# A nanobody against a DUF971 family protein

Target, a DUF971 family protein from Candidatus Kryptonia: MLCPTKIERVNDKLKFTWNDGYESVLSLKFLRDNCPCAVCSAERDESSLIKLPVSGQYEIKEINLVGNYGIQITWGDGHNTGIYDFEYLRNLKEE

Starting nanobody, numbered sequentially along the chain: QVQLVESGGGLVQAGDSLRLSCAASGRTFNILTMGWFRQAPGKERERVASITLLPNSTDYADSVKGRFTISRDNAKRTLYLQMNTLKPEDTAVYYCAAYEIFSSDYWGQGTQVTVSS

The two are predicted to dock like this:
Amino acid sequence: MLCPTKIERVNDKLKFTWNDGYESVLSLKFLRDNCPCAVCSAERDESSLIKLPVSGQYEIKEINLVGNYGIQITWGDGHNTGIYDFEYLRNLKEE
Amino acid sequence: QVQLVESGGGLVQAGDSLRLSCAASGRTFNILTMGWFRQAPGKERERVASITLLPNSTDYADSVKGRFTISRDNAKRTLYLQMNTLKPEDTAVYYCAAYEIFSSDYWGQGTQVTVSS
Repeated sequence: MLCPTKIERVNDKLKFTWNDGYESVLSLKFLRDNCPCAVCSAERDESSLIKLPVSGQYEIKEINLVGNYGIQITWGDGHNTGIYDFEYLRNLKEE
Repeated sequence: QVQLVESGGGLVQAGDSLRLSCAASGRTFNILTMGWFRQAPGKERERVASITLLPNSTDYADSVKGRFTISRDNAKRTLYLQMNTLKPEDTAVYYCAAYEIFSSDYWGQGTQVTVSS
């Protein structure tokens, strides 16, 4: 069962240290663009939408644990409806 | 904003068992990892055991594997260390530690464990 042991902010990225010793680094922009909530998922599926930047949308205001399985990120624009479970976070790849 | 208070230390003989407890209070809902550390006189603080949110995701220093068991009761906000087959080299001040997401570690004040031969 995979679980982070540490989650750190490093500049514009989050660094995850996992209980198997693996480390992953994901930018805040990538995490926001891949928010798993229903609204964000639907918007990604509508390829014709033009989205204007929102102040603070790539800044973290707060992170909270959800049970023993994930995190909720509250972004600087107030968006907080996505729960990033640990399996999802582990499988995210920013290249 | 997290306070940790250790208890259960004392003076015992080699071969005895002790159970340490660490009560966490304050804003504890973002604690990701907890652990036990120890420091003997004249030595650096060393990690003894750690545990994540998952009860079977534990890690132990080689010197205590098979003798010590860490466990965490999130409902009671308590961390435990069951120490079996104690040796004089286990003599140290034992510290409870907690890592909150994005934060530095929180530390208790320590509880003394003394194992006489």

All structures and binding outcomes described here were computed, not measured.

## Design 1

Mutating the nanobody's threonine 52 to isoleucine and glutamate 100 to valine put it behind the starting design in the prediction. In CDR2, Thr52 had rested against target Cys3 and Thr5, whereas isoleucine reached only Thr5. Position 100 in CDR3 had no lasting contact either way. The nanobody's Leu32 also shifted from target Pro4, Lys6 and Ile7 toward Leu65, suggesting a poorer fit along the target's first strand.

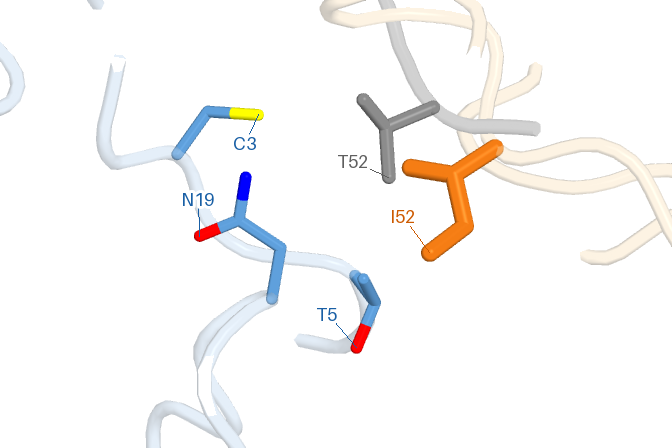
Threonine 52 to isoleucine near target Cys3, Thr5 and Asn19, with the old side chain gray, the new one orange and the target blue. Throughout, dashed lines are the polar contacts of just the one model drawn; the text counts only contacts that most of the models share.

## Design 2

Three CDR2 mutations, threonine 52 to serine, leucine 53 to histidine and leucine 54 to isoleucine, came out behind the start in the prediction. The smaller serine only grazed target Cys3 and Thr5. His53 traded target Leu65 for Cys3, and Ile54 added Asn68. Farther away, the nanobody's Phe102 lost its backbone hydrogen bond with target Ile7, which may have outweighed the new packing.

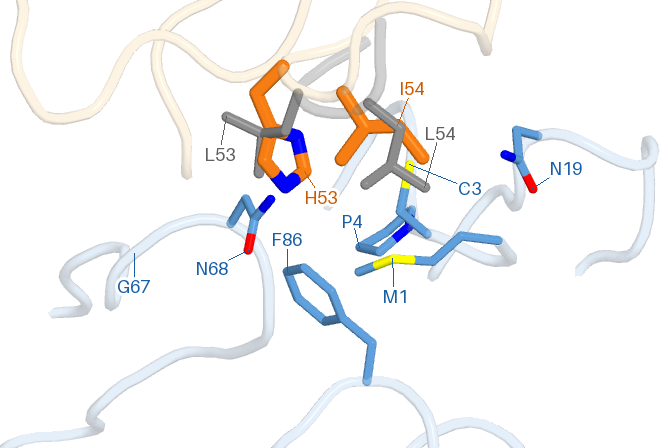
Leucine 53 to histidine and leucine 54 to isoleucine, near target Cys3, Asn68 and Phe86.

## Design 3

With tyrosine 99 to tryptophan and glutamate 100 to valine, the design fell far behind the start in the prediction. Tyr99 in CDR3 had lain against target Lys6 and hydrogen-bonded to the Ile7 backbone. The mutant could not be placed reliably on the target, so no new contacts were available to explain the loss.

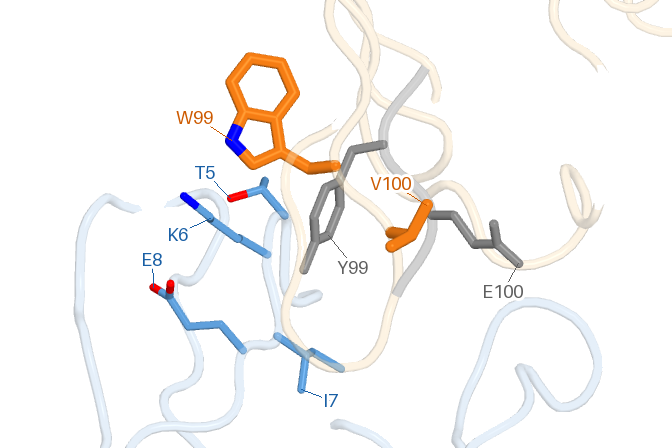
Tyrosine 99 to tryptophan and glutamate 100 to valine, with target Lys6 and Ile7.

## Design 4

Phenylalanine 29 to serine and tyrosine 99 to histidine together came out ahead in the prediction, making this the best design so far. Phe29 in CDR1 had only brushed target Asn64 and Leu65, so its ring had little to lose there. His99 kept both the Lys6 packing and the Ile7 backbone hydrogen bond with a smaller ring.

Elsewhere, the nanobody's Arg27 gained a hydrogen bond to target Asn64, Leu32 reached Leu65 and Leu54 reached Asn68, although Leu53 left Phe86 and Phe102 left Glu8. The benefit may have come from this resettling, and neither mutation could be credited alone.

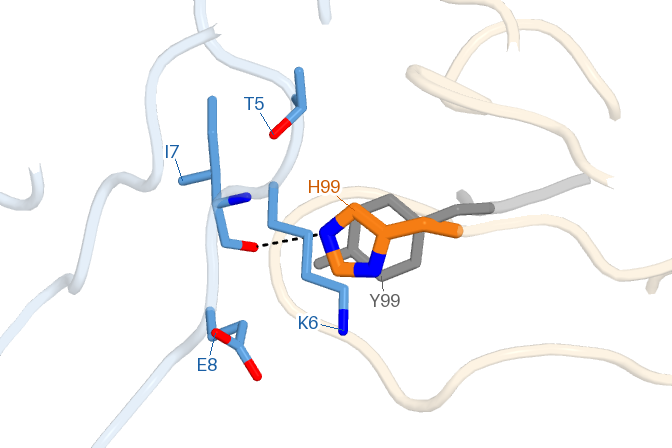
Tyrosine 99 to histidine beside target Lys6 and Ile7.

## Design 5

The prediction came out about level with design 4 after serine 29 to threonine, leucine 53 to methionine and serine 57 to tyrosine, so these were not kept. Thr29 stayed marginal, and Met53 gave up leucine's contacts with target Leu65 and Asn68. Tyr57 settled against target Asn19, which serine had scarcely reached. Gains and losses in CDR2 may have cancelled.

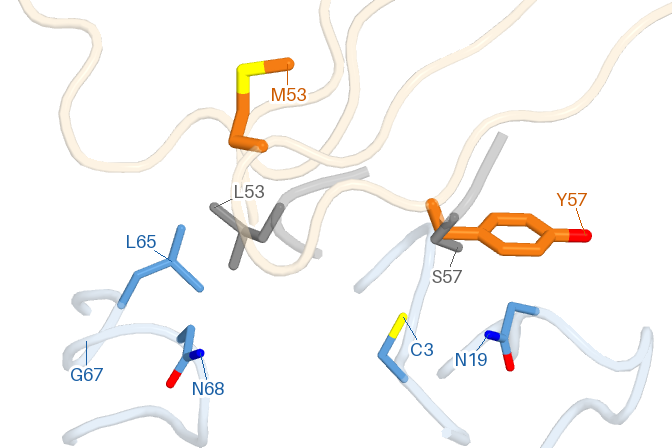
Serine 57 to tyrosine and leucine 53 to methionine, near target Asn19, Leu65 and Asn68.

## Design 6

Threonine 52 to isoleucine, serine 103 to glutamate and aspartate 105 to tryptophan left the design far behind design 4 in the prediction. Ile52 still touched target Thr5, and Trp105, like the aspartate, only skimmed Lys6. Glu103 even gained a backbone hydrogen bond with target Ile7 and packing against Arg9. However, the nanobody's Leu53 lost target Leu65 and Asn68, and Leu54 lost Met1, so a loosened CDR2 was a possible cause.

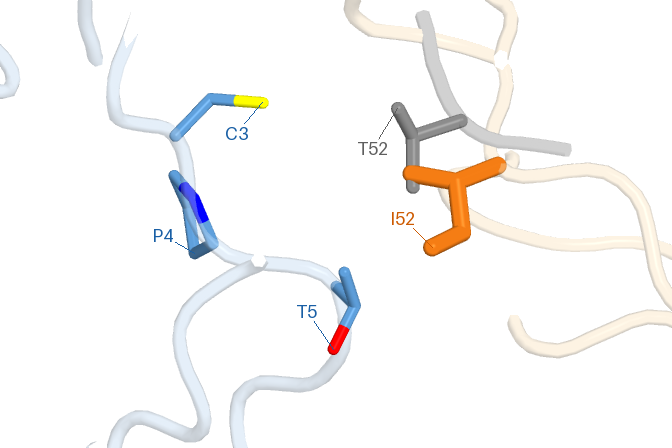
Threonine 52 to isoleucine beside target Cys3, Pro4 and Thr5.

## Design 7

Combining histidine 99 to tryptophan, glutamate 100 to valine and aspartate 105 to tryptophan brought the design out behind design 4 in the prediction. Trp99 still lay against target Lys6 but lost the hydrogen bond to Ile7, perhaps because the larger ring could not aim its NH at that backbone. Val100 and Trp105 found no stable partners, and the bond from the nanobody's Arg27 to target Asn64 disappeared.

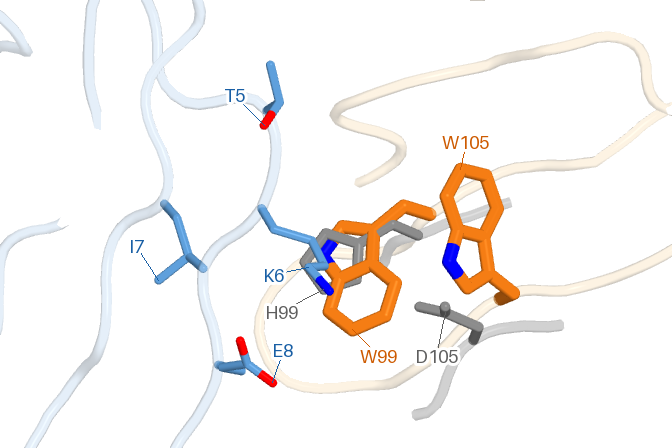
Histidine 99 to tryptophan and aspartate 105 to tryptophan, near target Lys6 and Ile7.

## Design 8

Isoleucine 31 to valine, phenylalanine 102 to leucine and serine 104 to glycine moved the design ahead of design 4 in the prediction, and it became the best design so far. Position 31 remained at the fringe of target Leu65, and 104 stayed out of the interface. Leu102 kept the backbone hydrogen bond with target Ile7 and the packing on Arg9 and Ile63, while giving up Leu14 and Ile60. The aromatic ring was apparently dispensable.

Meanwhile the nanobody's Thr33 gained packing on target Thr5, Thr52 moved from Thr5 to Cys3, and Leu53 regained Phe86. These modest shifts did not clearly explain the gain.

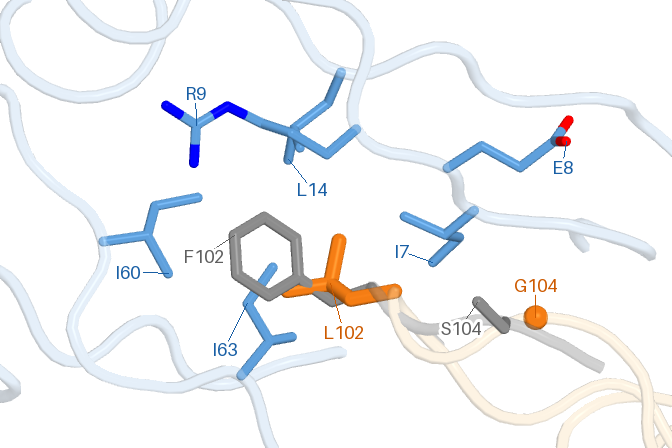
Phenylalanine 102 to leucine and serine 104 to glycine, with target Ile7, Arg9, Leu14, Ile60 and Ile63.

## Design 9

A design carrying serine 57 to glycine, histidine 99 to tryptophan and serine 103 to glutamate came out far behind design 8 in the prediction. Glycine removed a hydrogen bond to target Asn19, and Glu103 made no lasting contact. Trp99 spread over target Lys6, Ile7 and Glu8 but again lacked the Ile7 hydrogen bond. The nanobody's Leu32 and Thr33 also lost packing on Pro4 and Thr5, respectively, as though the strand sat less snugly.

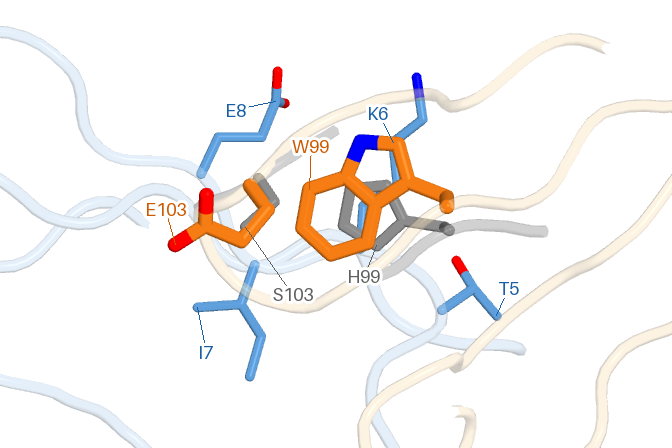
Histidine 99 to tryptophan and serine 103 to glutamate, near target Lys6, Ile7 and Glu8.

## Design 10

Pairing threonine 52 to isoleucine with histidine 99 to tryptophan put the design far behind design 8 in the prediction. Ile52 met target Thr5 instead of Cys3, and Trp99 kept only Lys6. Packing on target Pro4 by Leu32, on Thr5 by Thr33 and on Leu65 by Leu53 was lost too. Both mutations had appeared only in designs that fell behind, so either could have been responsible.

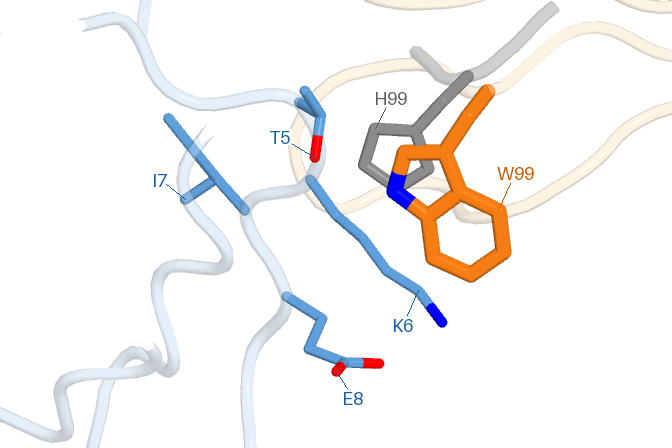
Histidine 99 to tryptophan beside target Lys6 and Ile7.

## Design 11

After leucine 53 to lysine, leucine 54 to isoleucine and serine 57 to alanine, the design came out behind design 8 in the prediction. Lys53 held target Leu65 but lost Asn68 and Phe86. Ile54 left Met1 and spread onto Leu65 and Phe86, while Ala57 had no hydroxyl to bond with Asn19. A charged side chain may have suited this largely nonpolar patch poorly, though the nanobody also lost packing around target Cys3, Pro4 and Thr5.

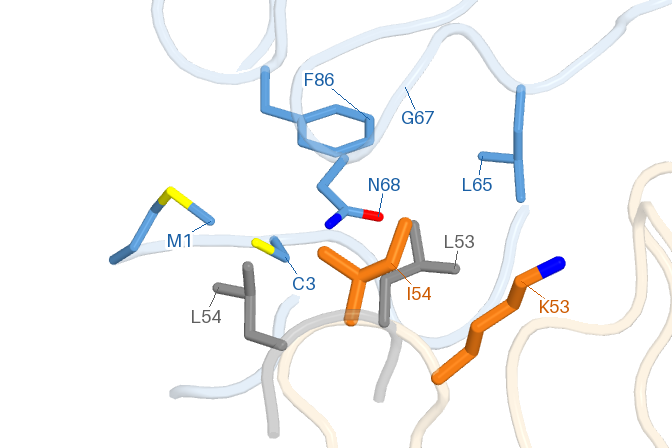
Leucine 54 to isoleucine and leucine 53 to lysine, near target Leu65, Asn68 and Phe86.

## Design 12

Asparagine 30 to aspartate, serine 57 to aspartate and leucine 102 to tryptophan came out far behind design 8 in the prediction. Asn30 in CDR1 had hydrogen-bonded to target Asn64 and the backbones of Ile63 and Leu65. Aspartate, lacking the amide's hydrogen donor, lost the Ile63 bond, while Asp57 kept the bond to Asn19.

Trp102 reached target Ile60 and Glu62 and bonded to the Lys61 backbone, but gave up the backbone pairing with Ile7. The lost bonds to both strands probably mattered more than the extra surface covered.

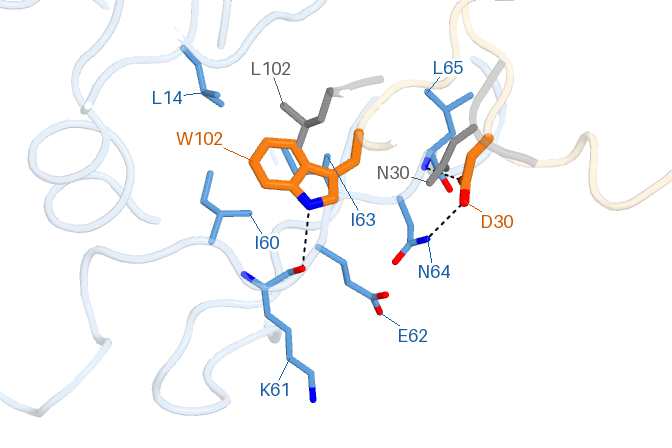
Leucine 102 to tryptophan and asparagine 30 to aspartate, along target Ile60 to Leu65.

## Design 13

The prediction placed leucine 32 to threonine with leucine 54 to isoleucine far behind design 8. Leu32 in CDR1 had bridged target Pro4, Thr5, Lys6 and Ile7 on one side and Leu65 on the other. The shorter, polar threonine touched only Thr5, and its new hydrogen bond to that backbone seemed a poor exchange for the hydrophobic bridge. Ile54 also left target Met1 and Cys3 for Leu65.

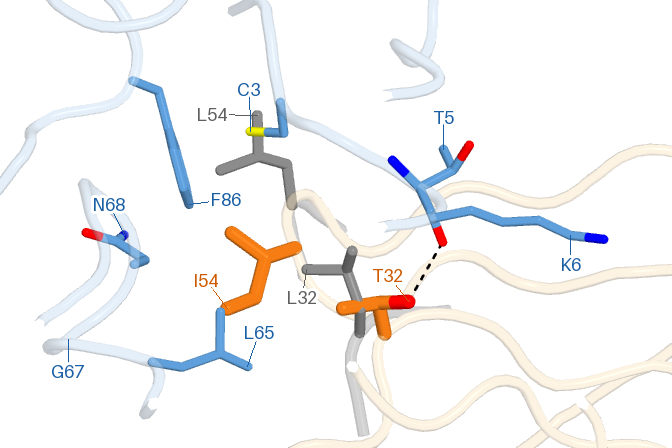
Leucine 32 to threonine and leucine 54 to isoleucine, near target Thr5, Leu65 and Asn68.

## Design 14

With leucine 32 to phenylalanine, threonine 33 to isoleucine and aspartate 105 to glutamate, the design landed far behind design 8 in the prediction. Phe32 kept all of leucine's partners, but Ile33 had no hydroxyl to maintain the bond to the target's Thr5 backbone. Glu105 lost aspartate's salt bridge with target Lys6. The nanobody's Asn30 also lost its hydrogen bonds as Ser29 took over Asn64 and Leu65, suggesting that the added bulk had displaced CDR1.

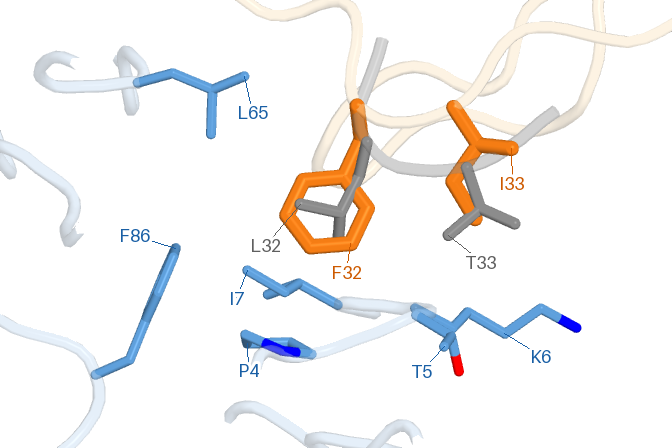
Leucine 32 to phenylalanine and threonine 33 to isoleucine, near target Pro4 to Ile7 and Leu65.

## Design 15

Threonine 52 to valine, leucine 54 to isoleucine and isoleucine 101 to threonine also came out far behind design 8 in the prediction. Val52 and Ile54 both left target Cys3, for Thr5 and the Leu65–Phe86 patch, respectively. Ile101 in CDR3 had nestled among target Ile7, Ile63 and Leu65. Threonine lost Leu65 and bonded to the Ile63 backbone, while the nanobody's Asn30 lost its bonds to that strand. A polar group in this hydrophobic site may have upset the neighboring network.

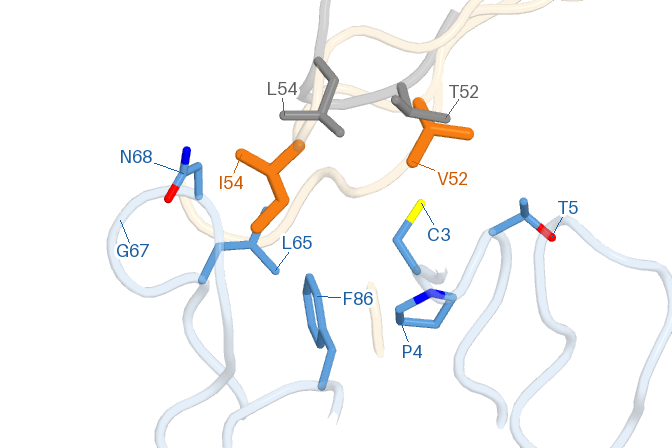
Leucine 54 to isoleucine and threonine 52 to valine near target Cys3, Thr5, Leu65 and Phe86, with the old binder laid onto the new pose.

## Design 16

Proline 55 to threonine, serine 57 to glycine and aspartate 105 to tryptophan came out ahead of design 8 in the prediction, giving a new best design so far. Thr55 brushed target Met1, Cys3 and Asn19, and Gly57 gave up the Asn19 hydrogen bond. Trp105 replaced the salt bridge to target Lys6 with packing, plausibly against the lysine's hydrocarbon stem.

The nanobody's Leu54 gained target Phe86, Leu53 lost Leu65, and Thr52 returned from Cys3 to Thr5. Removing proline and adding glycine may have let CDR2 relax. Gly57 and Trp105 had each appeared in designs that fell behind, so the credit belonged to the combination.

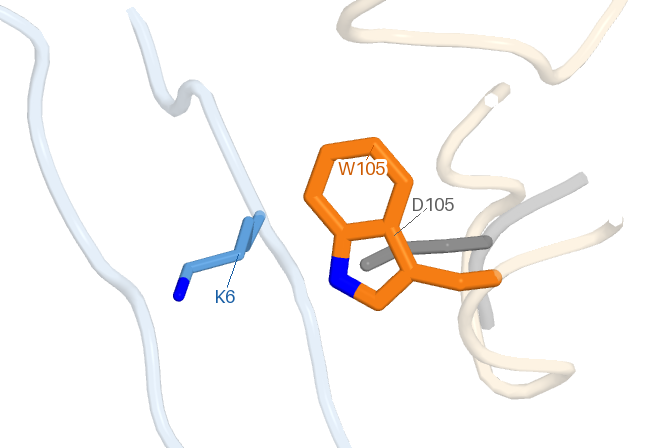
Aspartate 105 to tryptophan beside target Lys6.

## Design 17

Mutating threonine 52 to serine, threonine 55 to isoleucine and isoleucine 101 to tyrosine left the design far behind design 16 in the prediction. No dependable binding arrangement emerged. Tyrosine may have been too large for isoleucine's place among target Ile7, Ile63 and Leu65, but the CDR2 mutations could also have contributed.

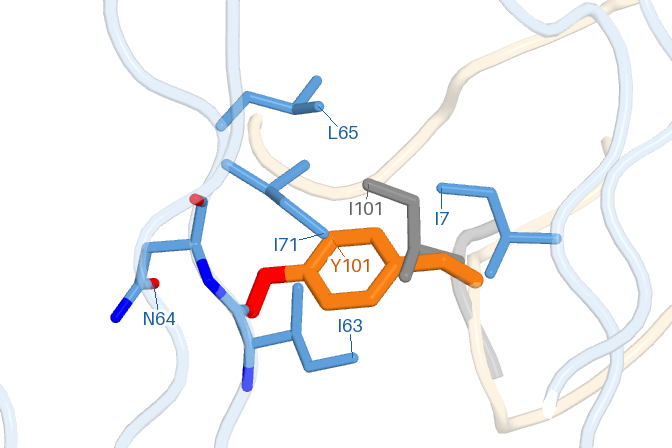
Isoleucine 101 to tyrosine, with target Ile7, Ile63, Leu65 and Ile71.

## What the predictions favor

Design 16 was the best overall, carrying the mutations from designs 4, 8 and 16. It came out far ahead of the start in the prediction, with a confidently modelled interface.

Final nanobody: QVQLVESGGGLVQAGDSLRLSCAASGRTSNVLTMGWFRQAPGKERERVASITLLTNGTDYADSVKGRFTISRDNAKRTLYLQMNTLKPEDTAVYYCAAHEILSGWYWGQGTQVTVSS

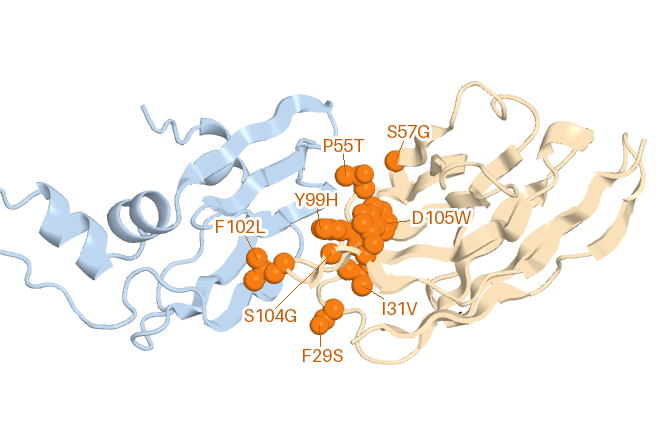
The final complex, with the target pale blue, the nanobody pale orange and side chains that differ from the start as orange spheres.

The predictions favor a binder that spans the target's Thr5–Ile7 and Ile63–Leu65 strands, with medium-sized aliphatic side chains, Leu32 and Ile101, between them. Hydrogen bonds secure the edges: the Asn30 amide to target Ile63, Asn64 and Leu65, the Thr33 hydroxyl to the Thr5 backbone, and both His99 and the Leu102 main chain to the Ile7 backbone. Around this core, they favor threonine at 52 against target Thr5, leucine at 54 against Cys3, Asn68 and Phe86, and tryptophan at 105 over Lys6. A contact with target Asn19 appears optional.

The changes to avoid, though all were tested alongside others, are tryptophan at 99 or 102, polar or aromatic replacements at 32 and 101, isoleucine at 54, and giving up Asn30, Thr33 or Thr52. Extra packing appears to be worth little when it costs the hydrogen bonds to the target's backbone.